Client: A protein surface that mixes acidic, basic and aromatic side chains poses a problem: covering a charge strips away its water, and a binder must repay that cost while also fitting the shape. I want a nanobody against such a surface on a GYD domain-containing protein from a Verrucomicrobiota bacterium.

Target: MPTFIMLTKIAPSFTRELLTVEELGREIGVRVRAHCPSVKWTAHYAILGPYDFMDIFEAKDQAEASEVALITSTVGGATTETWGGLPYEKFVEVAKDAAKP

Starting nanobody: QVQLVESGGGLVQAGGSLRLSCAASGFTSSDDNMHWYRQAPGKEREWVAAITDDRDKTHYADSVKGRFTISRDNAKNTVYLQMNSLKPEDTAVYYCNVDIYKYYFMDDDYWGQGTQVTVSS

Folding the sequences together gives this model.
């Protein structure tokens, strides 16, 4: 399945307490499991910088990845930025093929 | 201890059908999703199908859509894969997999030992 990287920024007015962040994460997770059965999470980090969280997941296609992002932004009161990811070994295969005459 | 035991594999001619079963034990079903994966010799494991705990939603890989049907019996804690119109390219070891809710959307991931499916041309 294709890989996606999602960066999430929670609105400052929406999160004031650790319990609120935990509750939002739980609700997002429940909804993703109910709506996106193919999704496999591989990483979840709280990060330093302009975004608050980084998530790596596999999904069936772009439509399923879009639903993950919509659930996250809708439930979390957050903005998201989602990138398509290509595992490095697969990128090397593509690069070798592109170098062929 | 979570245990997954696949069965129902075998040798079948192209165009035939098989039904795989996966009996799960050692957990209480709640917000778990069940999957079938397969791995052909010399290839990476690929996802085949998924079903939600409430059986409301199913997803299929494009290569099997319309030919395979995933189902589950929550009373027996068992997931099934009905495979119709089998092709030689469906030859693989088929694995049962369950994602059990742990924390947020992070899940515990469990695998069976697999069952061999061989489709002769």
């Amino acid at each position: 399945m294709p890989t996606f990287i999602m960066l999430t920024k929670i609105a400052p007015s929406f999160t004031r307490e650790l319990l609120t962040v935990e509750e939002l994460g739980r609700e997002i997770g429940v909804r993703v499991r109910a709506h996106c059965p193919s999704v496999k999470w591989t990483a979840h980090y709280a990060i330093l910088g302009p975004y608050d969280f980084m998530d790596i997941f596999e999904a069936k296609d772009q439509a399923e990845a879009s639903e993950v992002a919509l659930i996250t932004s809708t439930v979390g009161g957050a903005t998201t930025e989602t990138w398509g990811g290509l595992p490095y070994e697969k990128f090397v295969e593509v690069a070798k093929d592109a170098a062929k005459p | 201890q979570v245990q997954l035991v696949e069965s129902g594999g075998g040798l079948v001619q192209a165009g035939g059908s098989l039904r795989l079963s996966c009996a799960a034990s050692g957990f209480t079903s709640s917000d778990d999703n069940m999957h079938w994966y397969r791995q052909a010799p010399g290839k990476e494991r690929e996802w085949v199908a998924a079903i939600t705990d409430d059986r409301d939603k199913t997803h299929y890989a494009d290569s099997v859509k319309g030919r395979f049907t995933i189902s589950r019996d929550n009373a027996k804690n068992t997931v099934y894969l009905q495979m119709n119109s089998l092709k030689p390219e469906d030859t693989a070891v088929y694995y049962c997999n369950v994602d059990i809710y742990k924390y947020y959307f992070m899940d515990d991931d469990y695998w069976g030992q697999g069952t061999q499916v061989t489709v002769s041309s």

Consultant: Every structure I describe, and every gain, loss or tie, is a computational estimate, not a measurement. Numbering runs sequentially along each chain, with no antibody scheme. Mutated residues belong to the binder, and the residues they touch to the target. Each mutant is built on and compared with the reference, the best design so far. Initially that is your nanobody, which has no reliable docking position and so no contacts to cite.

Client: Is the effect of N33D+H35D+Y104A, in CDR1 and CDR3, positive, negative or null?

Consultant: Negative, by prediction. Adding two acids and trimming an aromatic leaves the docking uncertain, so no contact explains it.

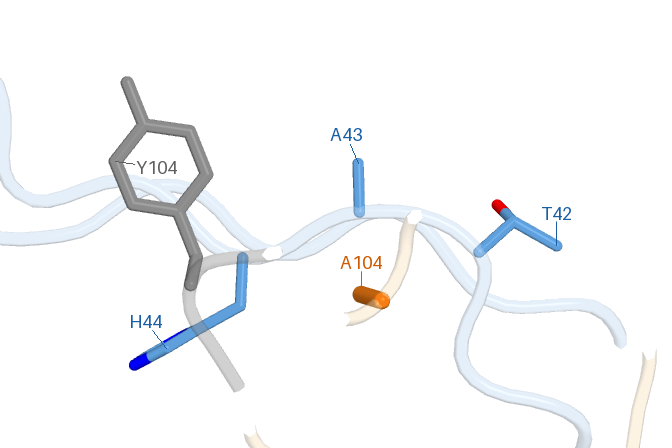
Y104A near target Thr42, Ala43 and His44, with the old side chain gray, the new orange and target residues blue. Only one of the repeated predictions is pictured each time, with dashes for its possible hydrogen bonds; the text counts only contacts that most of the models share.

Client: Does K57R+F105P, in CDR2 and CDR3, strengthen or weaken the complex?

Consultant: It is predicted to weaken it. Arginine keeps the charge and proline restricts the backbone, but the binder remains unplaced.

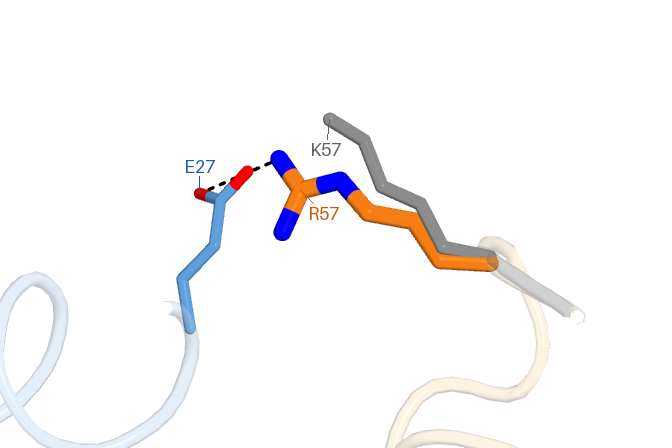
K57R near target Glu27.

Client: Tell me what A50R+D99E+Y103P+F105S, in the same loops, does to affinity.

Consultant: It lowers computed affinity. CDR3 loses two rings, and no dependable binding mode appears to show why that might matter.

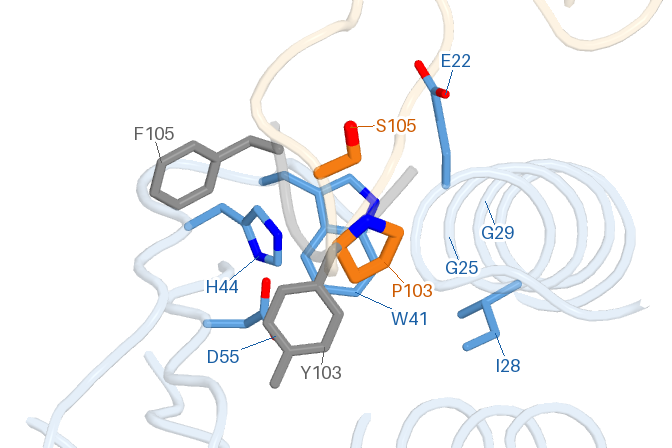
Y103P and F105S near target Glu22, Trp41 and His44.

Client: What is the expected affinity change for A50M+H59E+Y104R, also in CDR2 and CDR3?

Consultant: A decrease is expected. The two new charges have no identifiable partners, as the arrangement is still unresolved.

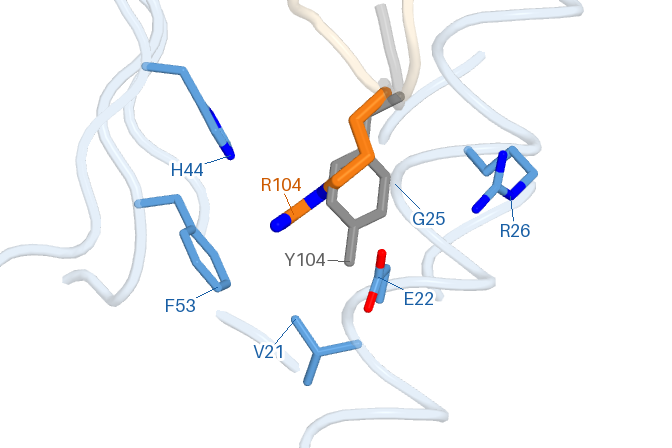
Y104R near target Glu22, Arg26 and His44.

Client: Is T52K in CDR2 with D107S in CDR3 positive, negative or null?

Consultant: About null in the prediction. Extra positive charge does not settle the docking, and the starting nanobody remains the reference.

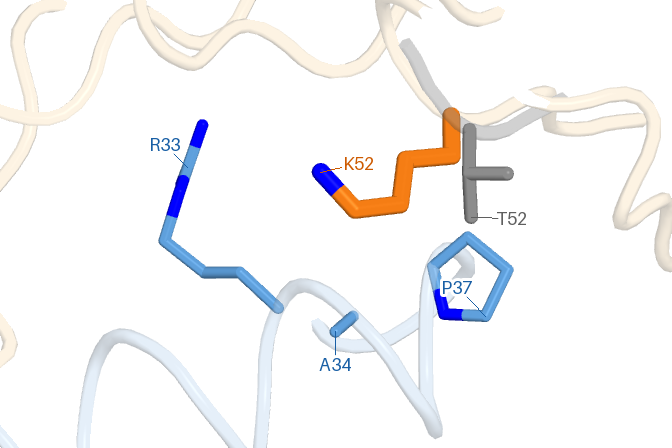
T52K near target Arg33, Ala34 and Pro37.

Client: Does N97G+Y103H+Y104T+D107H, all in CDR3, strengthen or weaken binding?

Consultant: Modelled binding weakens. With no trustworthy placement, the cause stays open.

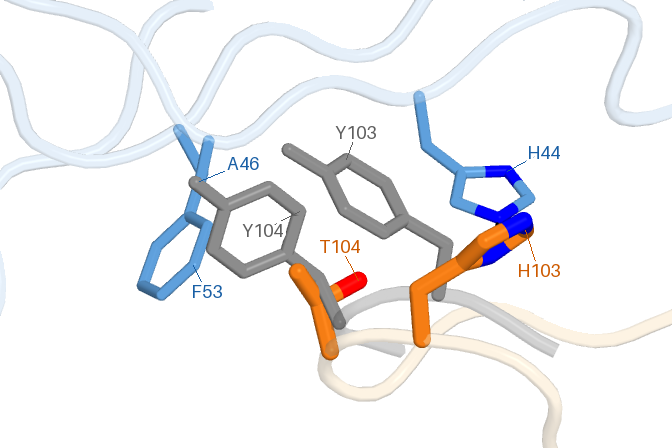
Y104T and Y103H near target His44, Ala46 and Phe53.

Client: Tell me what R55G+Y104G+F105P, across CDR2 and CDR3, does to affinity.

Consultant: It raises predicted affinity, and this becomes the reference. The binder now has a defined position: Gly104 and Pro105 brush His44, while Gly55 makes no lasting contact. Perhaps flexible glycine beside rigid proline lets CDR3 turn against the target. Proline is not enough on its own evidence, since the earlier mutant containing it fared worse.

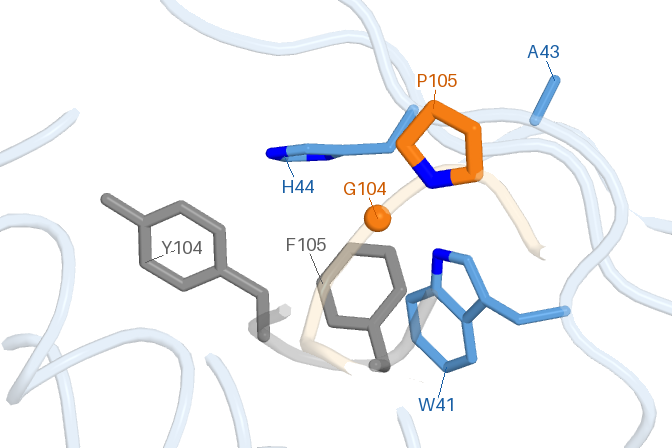
Y104G and F105P near target Trp41, Ala43 and His44.

Client: Consider D54I+K57R+Y101E+D107T. Asp54 and Asp107 have no regular partners. Lys57 lies against target His35 and Pro37, hydrogen-bonding to the histidine's backbone, and Tyr101 rests on Gly29, Arg33 and Trp41. What change is expected?

Consultant: A large predicted increase, and all four mutations carry forward. Glu101 forms salt bridges with Arg26 and Arg33, and Thr107 leans on Arg33. Arg57 keeps the packing and hydrogen-bonds to His35 and the Ala34 backbone; Ile54 stays uninvolved. Elsewhere, binder Asp99 pairs with Lys40, the Gly104 backbone bonds to Glu22, and Pro105 meets Gly25. An acid plausibly suits this arginine-bearing helix, though no mutation is isolated.

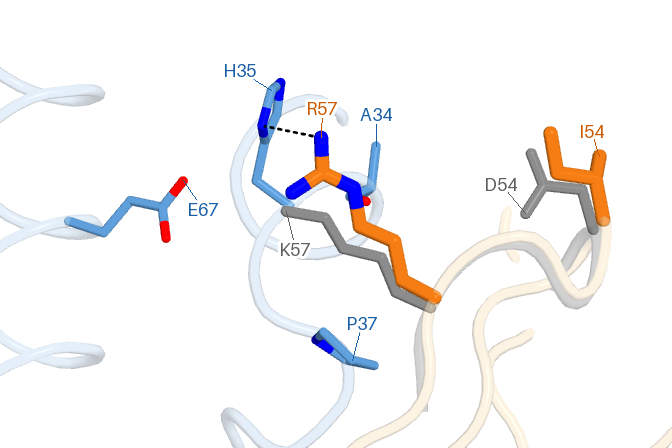
K57R and D54I near target Ala34, His35, Pro37 and Glu67.

Client: Take E101D+Y103W+P105L+T107L. Glu101 bridges those arginines, Tyr103 grazes Glu22, and Thr107 touches Arg33. Pro105 sits against Gly25, Trp41 and His44, with a backbone hydrogen bond to Arg33. Positive, negative or null?

Consultant: Strongly negative, as computed. Trp103 spreads over Gly25, Ile28, Trp41, His44 and Asp55, and Leu107 reaches Trp41 and Thr42. But Leu105 disengages, the shorter Asp101 only skims Arg33, and the binder loses its Asp31 bridge to Arg33 and Gly104 bond to Glu22. The new hydrophobic contact apparently cannot replace the polar pairing.

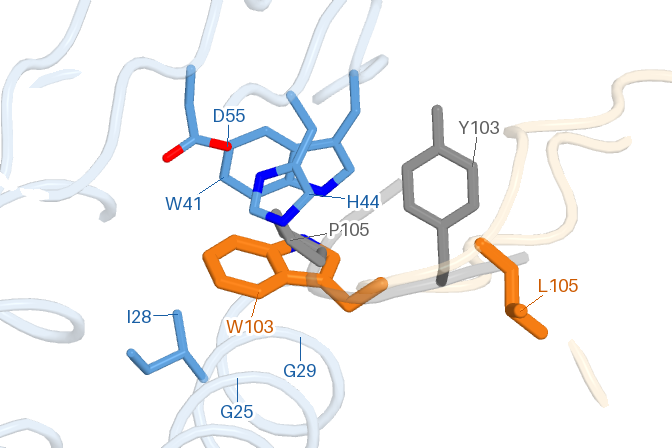
P105L and Y103W near target Gly25, Trp41 and His44.

Client: In A50K+H59F+Y103N+M106V, the original Ala50 touches Pro37 and Ser38. His59 contacts those plus Lys60 and Glu64, hydrogen-bonding to Ser38 and Glu64. Tyr103 grazes Glu22, and Met106 lies along Trp41 through His44. Stronger or weaker?

Consultant: Far weaker in the model, with no credible docking left. Lysine may crowd the target's loop, phenylalanine cannot make histidine's hydrogen bonds, and valine lacks methionine's reach. Any could contribute.

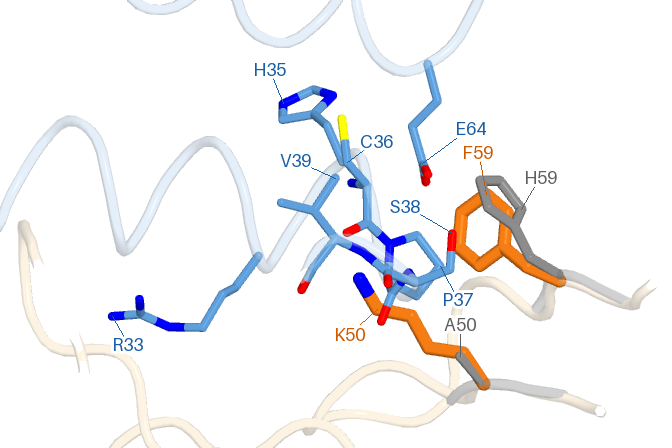
H59F and A50K near target Pro37, Ser38 and Glu64.

Client: Tell me what S29F+M106I does. Ser29 in CDR1 has no consistent partner, and Met106 covers that strand.

Consultant: It lowers predicted affinity. Phe29 finds nothing, and Ile106 keeps only His44. Binder Glu101 gains packing on Arg33 but loses its Arg26 bridge; the Asp31 bridge and Gly104 bond also go. A flexible, unbranched chain probably follows this strand better than a branched one.

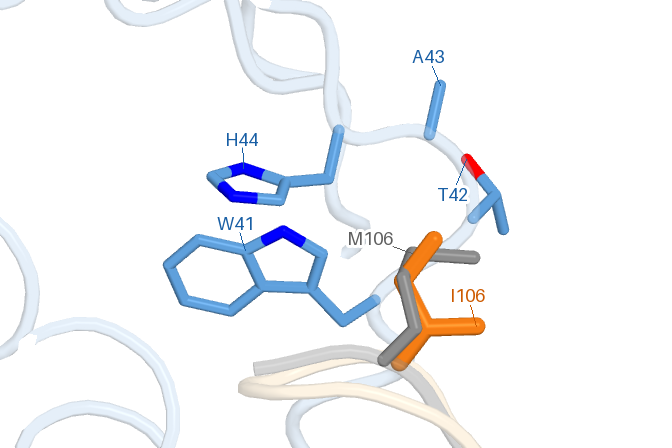
M106I near target Trp41, Thr42, Ala43 and His44.

Client: What is expected for D99S+G104N? Asp99 packs and pairs with Lys40, and the Gly104 backbone bonds to Glu22.

Consultant: A steep computed decrease. Neither replacement holds a contact, and the binder also loses the Asp31 bridge and Arg57's bond to Ala34. Serine cannot balance lysine's charge, and asparagine may disturb a turn that needs glycine.

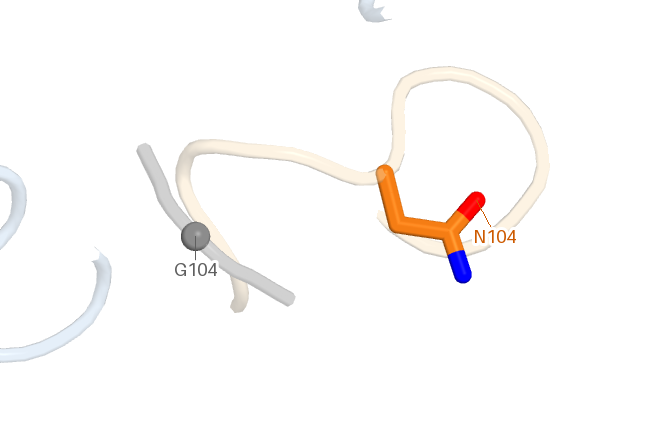
G104N, with no target residue close enough to draw.

Client: Is D32N+T58Y positive, negative or null? Asp32 in CDR1 has no stable contact, and Thr58 in CDR2 just reaches Pro37.

Consultant: Positive by prediction, so it becomes the reference. Asn32 remains unengaged and Tyr58 only grazes Pro37. Binder Arg57 even loses its Ala34 bond, and His59 its Ser38 bond and Glu64 packing. The contacts do not account for this gain.

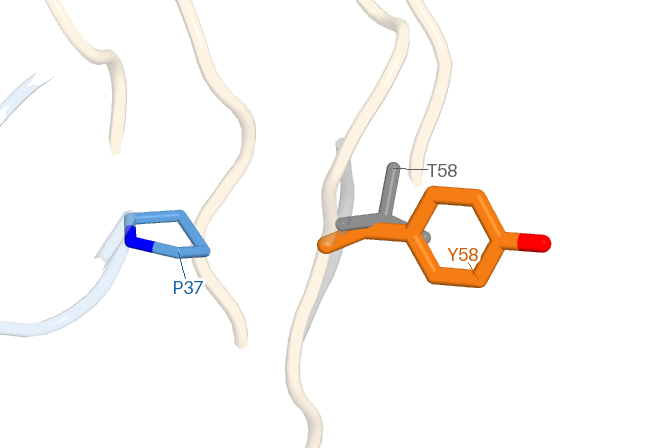
T58Y near target Pro37.

Client: Does D31Q+N33E+T52W strengthen or weaken the complex? Asp31 bridges to Arg33, binder Asn33 packs on that arginine and bonds to its backbone, and Thr52 rests on Pro37.

Consultant: It greatly weakens the modelled complex, and the docking becomes indeterminate. Glutamine removes a paired charge, glutamate cannot donate a side-chain hydrogen bond as asparagine does, and tryptophan may be too bulky beside Pro37.

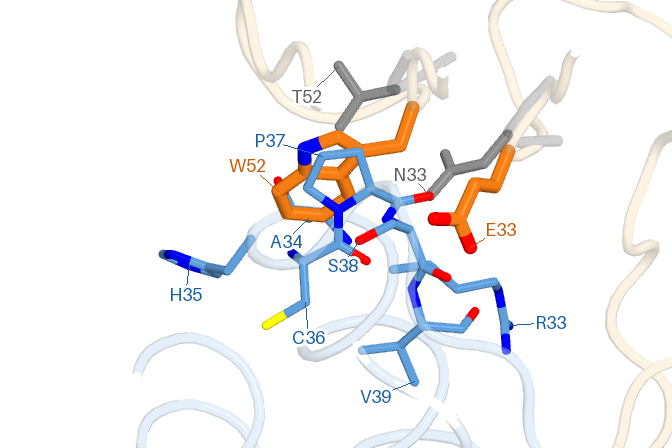
N33E and T52W near target Arg33, Ala34 and Pro37.

Client: Tell me what A50F+E101D+Y103H+G104L does. Ala50 touches Pro37 and Ser38, Glu101 now bridges only Arg26, Tyr103 lies on His44, and Gly104 bonds to Glu22.

Consultant: It sharply lowers expected affinity, leaving no reliable placement. Added bulk at 50 and 104 may obstruct close approach, and aspartate may fall short of Arg26. These explanations fit earlier mutants but cannot be separated.

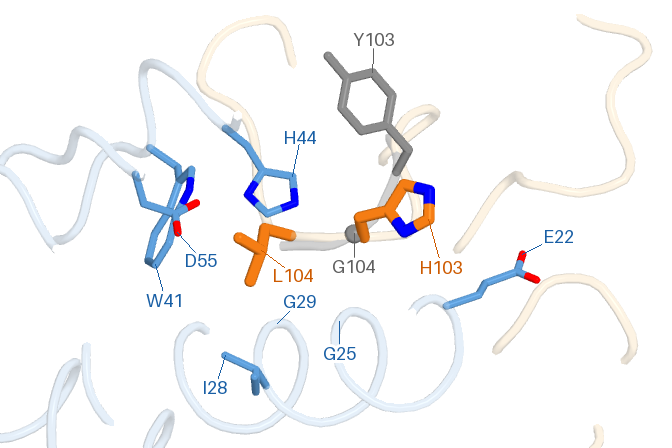
G104L and Y103H near target Glu22, Trp41 and His44.

Client: What is expected for D56G+Y58T+E101P+P105F? Asp56 is unengaged, Tyr58 grazes Pro37, Glu101 pairs with Arg26, and Pro105 contacts Gly25, Trp41, His44 and Arg33.

Consultant: A large predicted decrease. Gly56 and Thr58 behave like their predecessors, while Pro101 touches Arg33 without any salt bridge. Phe105 retains the packing, adds Asp55 and moves its backbone bond from Arg33 to Gly25. CDR2 gains some contacts, but binder Met106 loses Trp41, Thr42 and Ala43. The missing charge and a displaced CDR3 are plausible causes.

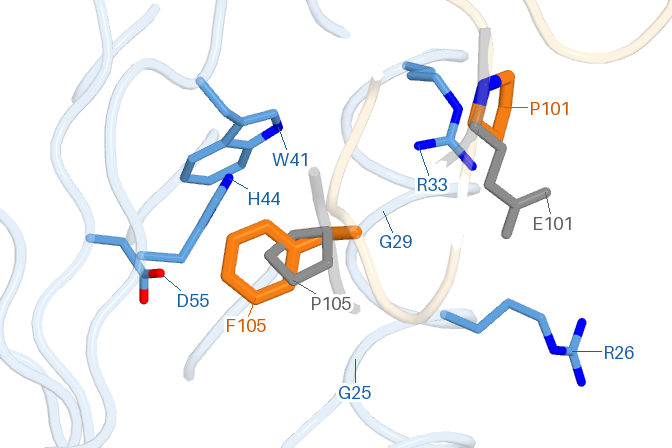
P105F and E101P near target Gly25, Arg26, Arg33 and Trp41.

Client: Which design is best overall?

Consultant: The one carrying R55G+Y104G+F105P, D54I+K57R+Y101E+D107T and D32N+T58Y. It is predicted to bind far better than the start, with a confidently modelled interface.

Final nanobody: QVQLVESGGGLVQAGGSLRLSCAASGFTSSDNNMHWYRQAPGKEREWVAAITDIGDRYHYADSVKGRFTISRDNAKNTVYLQMNSLKPEDTAVYYCNVDIEKYGPMTDDYWGQGTQVTVSS

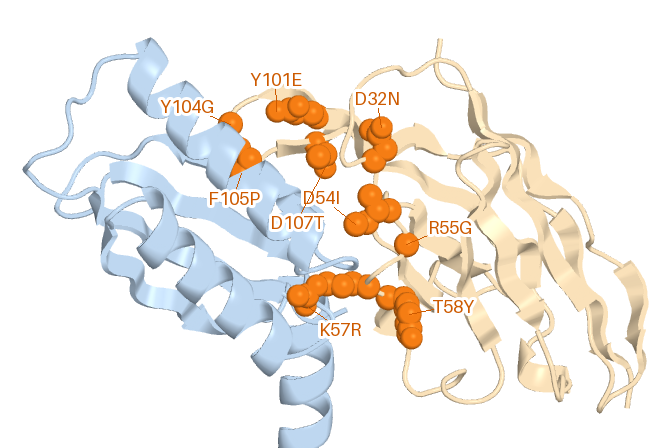
The final complex, with the target pale blue, the binder pale orange and side chains differing from the start as orange spheres.

Client: What does this target want from a binder?

Consultant: The predictions favor acids facing its basic residues: binder Asp31 at Arg33, Glu101 at Arg26, Asp99 and Asp109 at Lys40, and framework Asp62 at Lys60. In CDR3 they favor Gly104 and Pro105 for a compact turn beside Glu22 and Trp41, then unbranched Met106 along the strand. Around the target's Pro37 loop, they favor small Ala50 and Thr52, with hydrogen bonds from binder Asn33, Arg57 and His59 to target Arg33, His35 and Glu64 respectively.

They argue against neutralizing the paired acids, shortening Glu101, branching at 106, or adding bulk at 50, 52, 104 and 105. Because the mutations come in groups, each preference is an inference.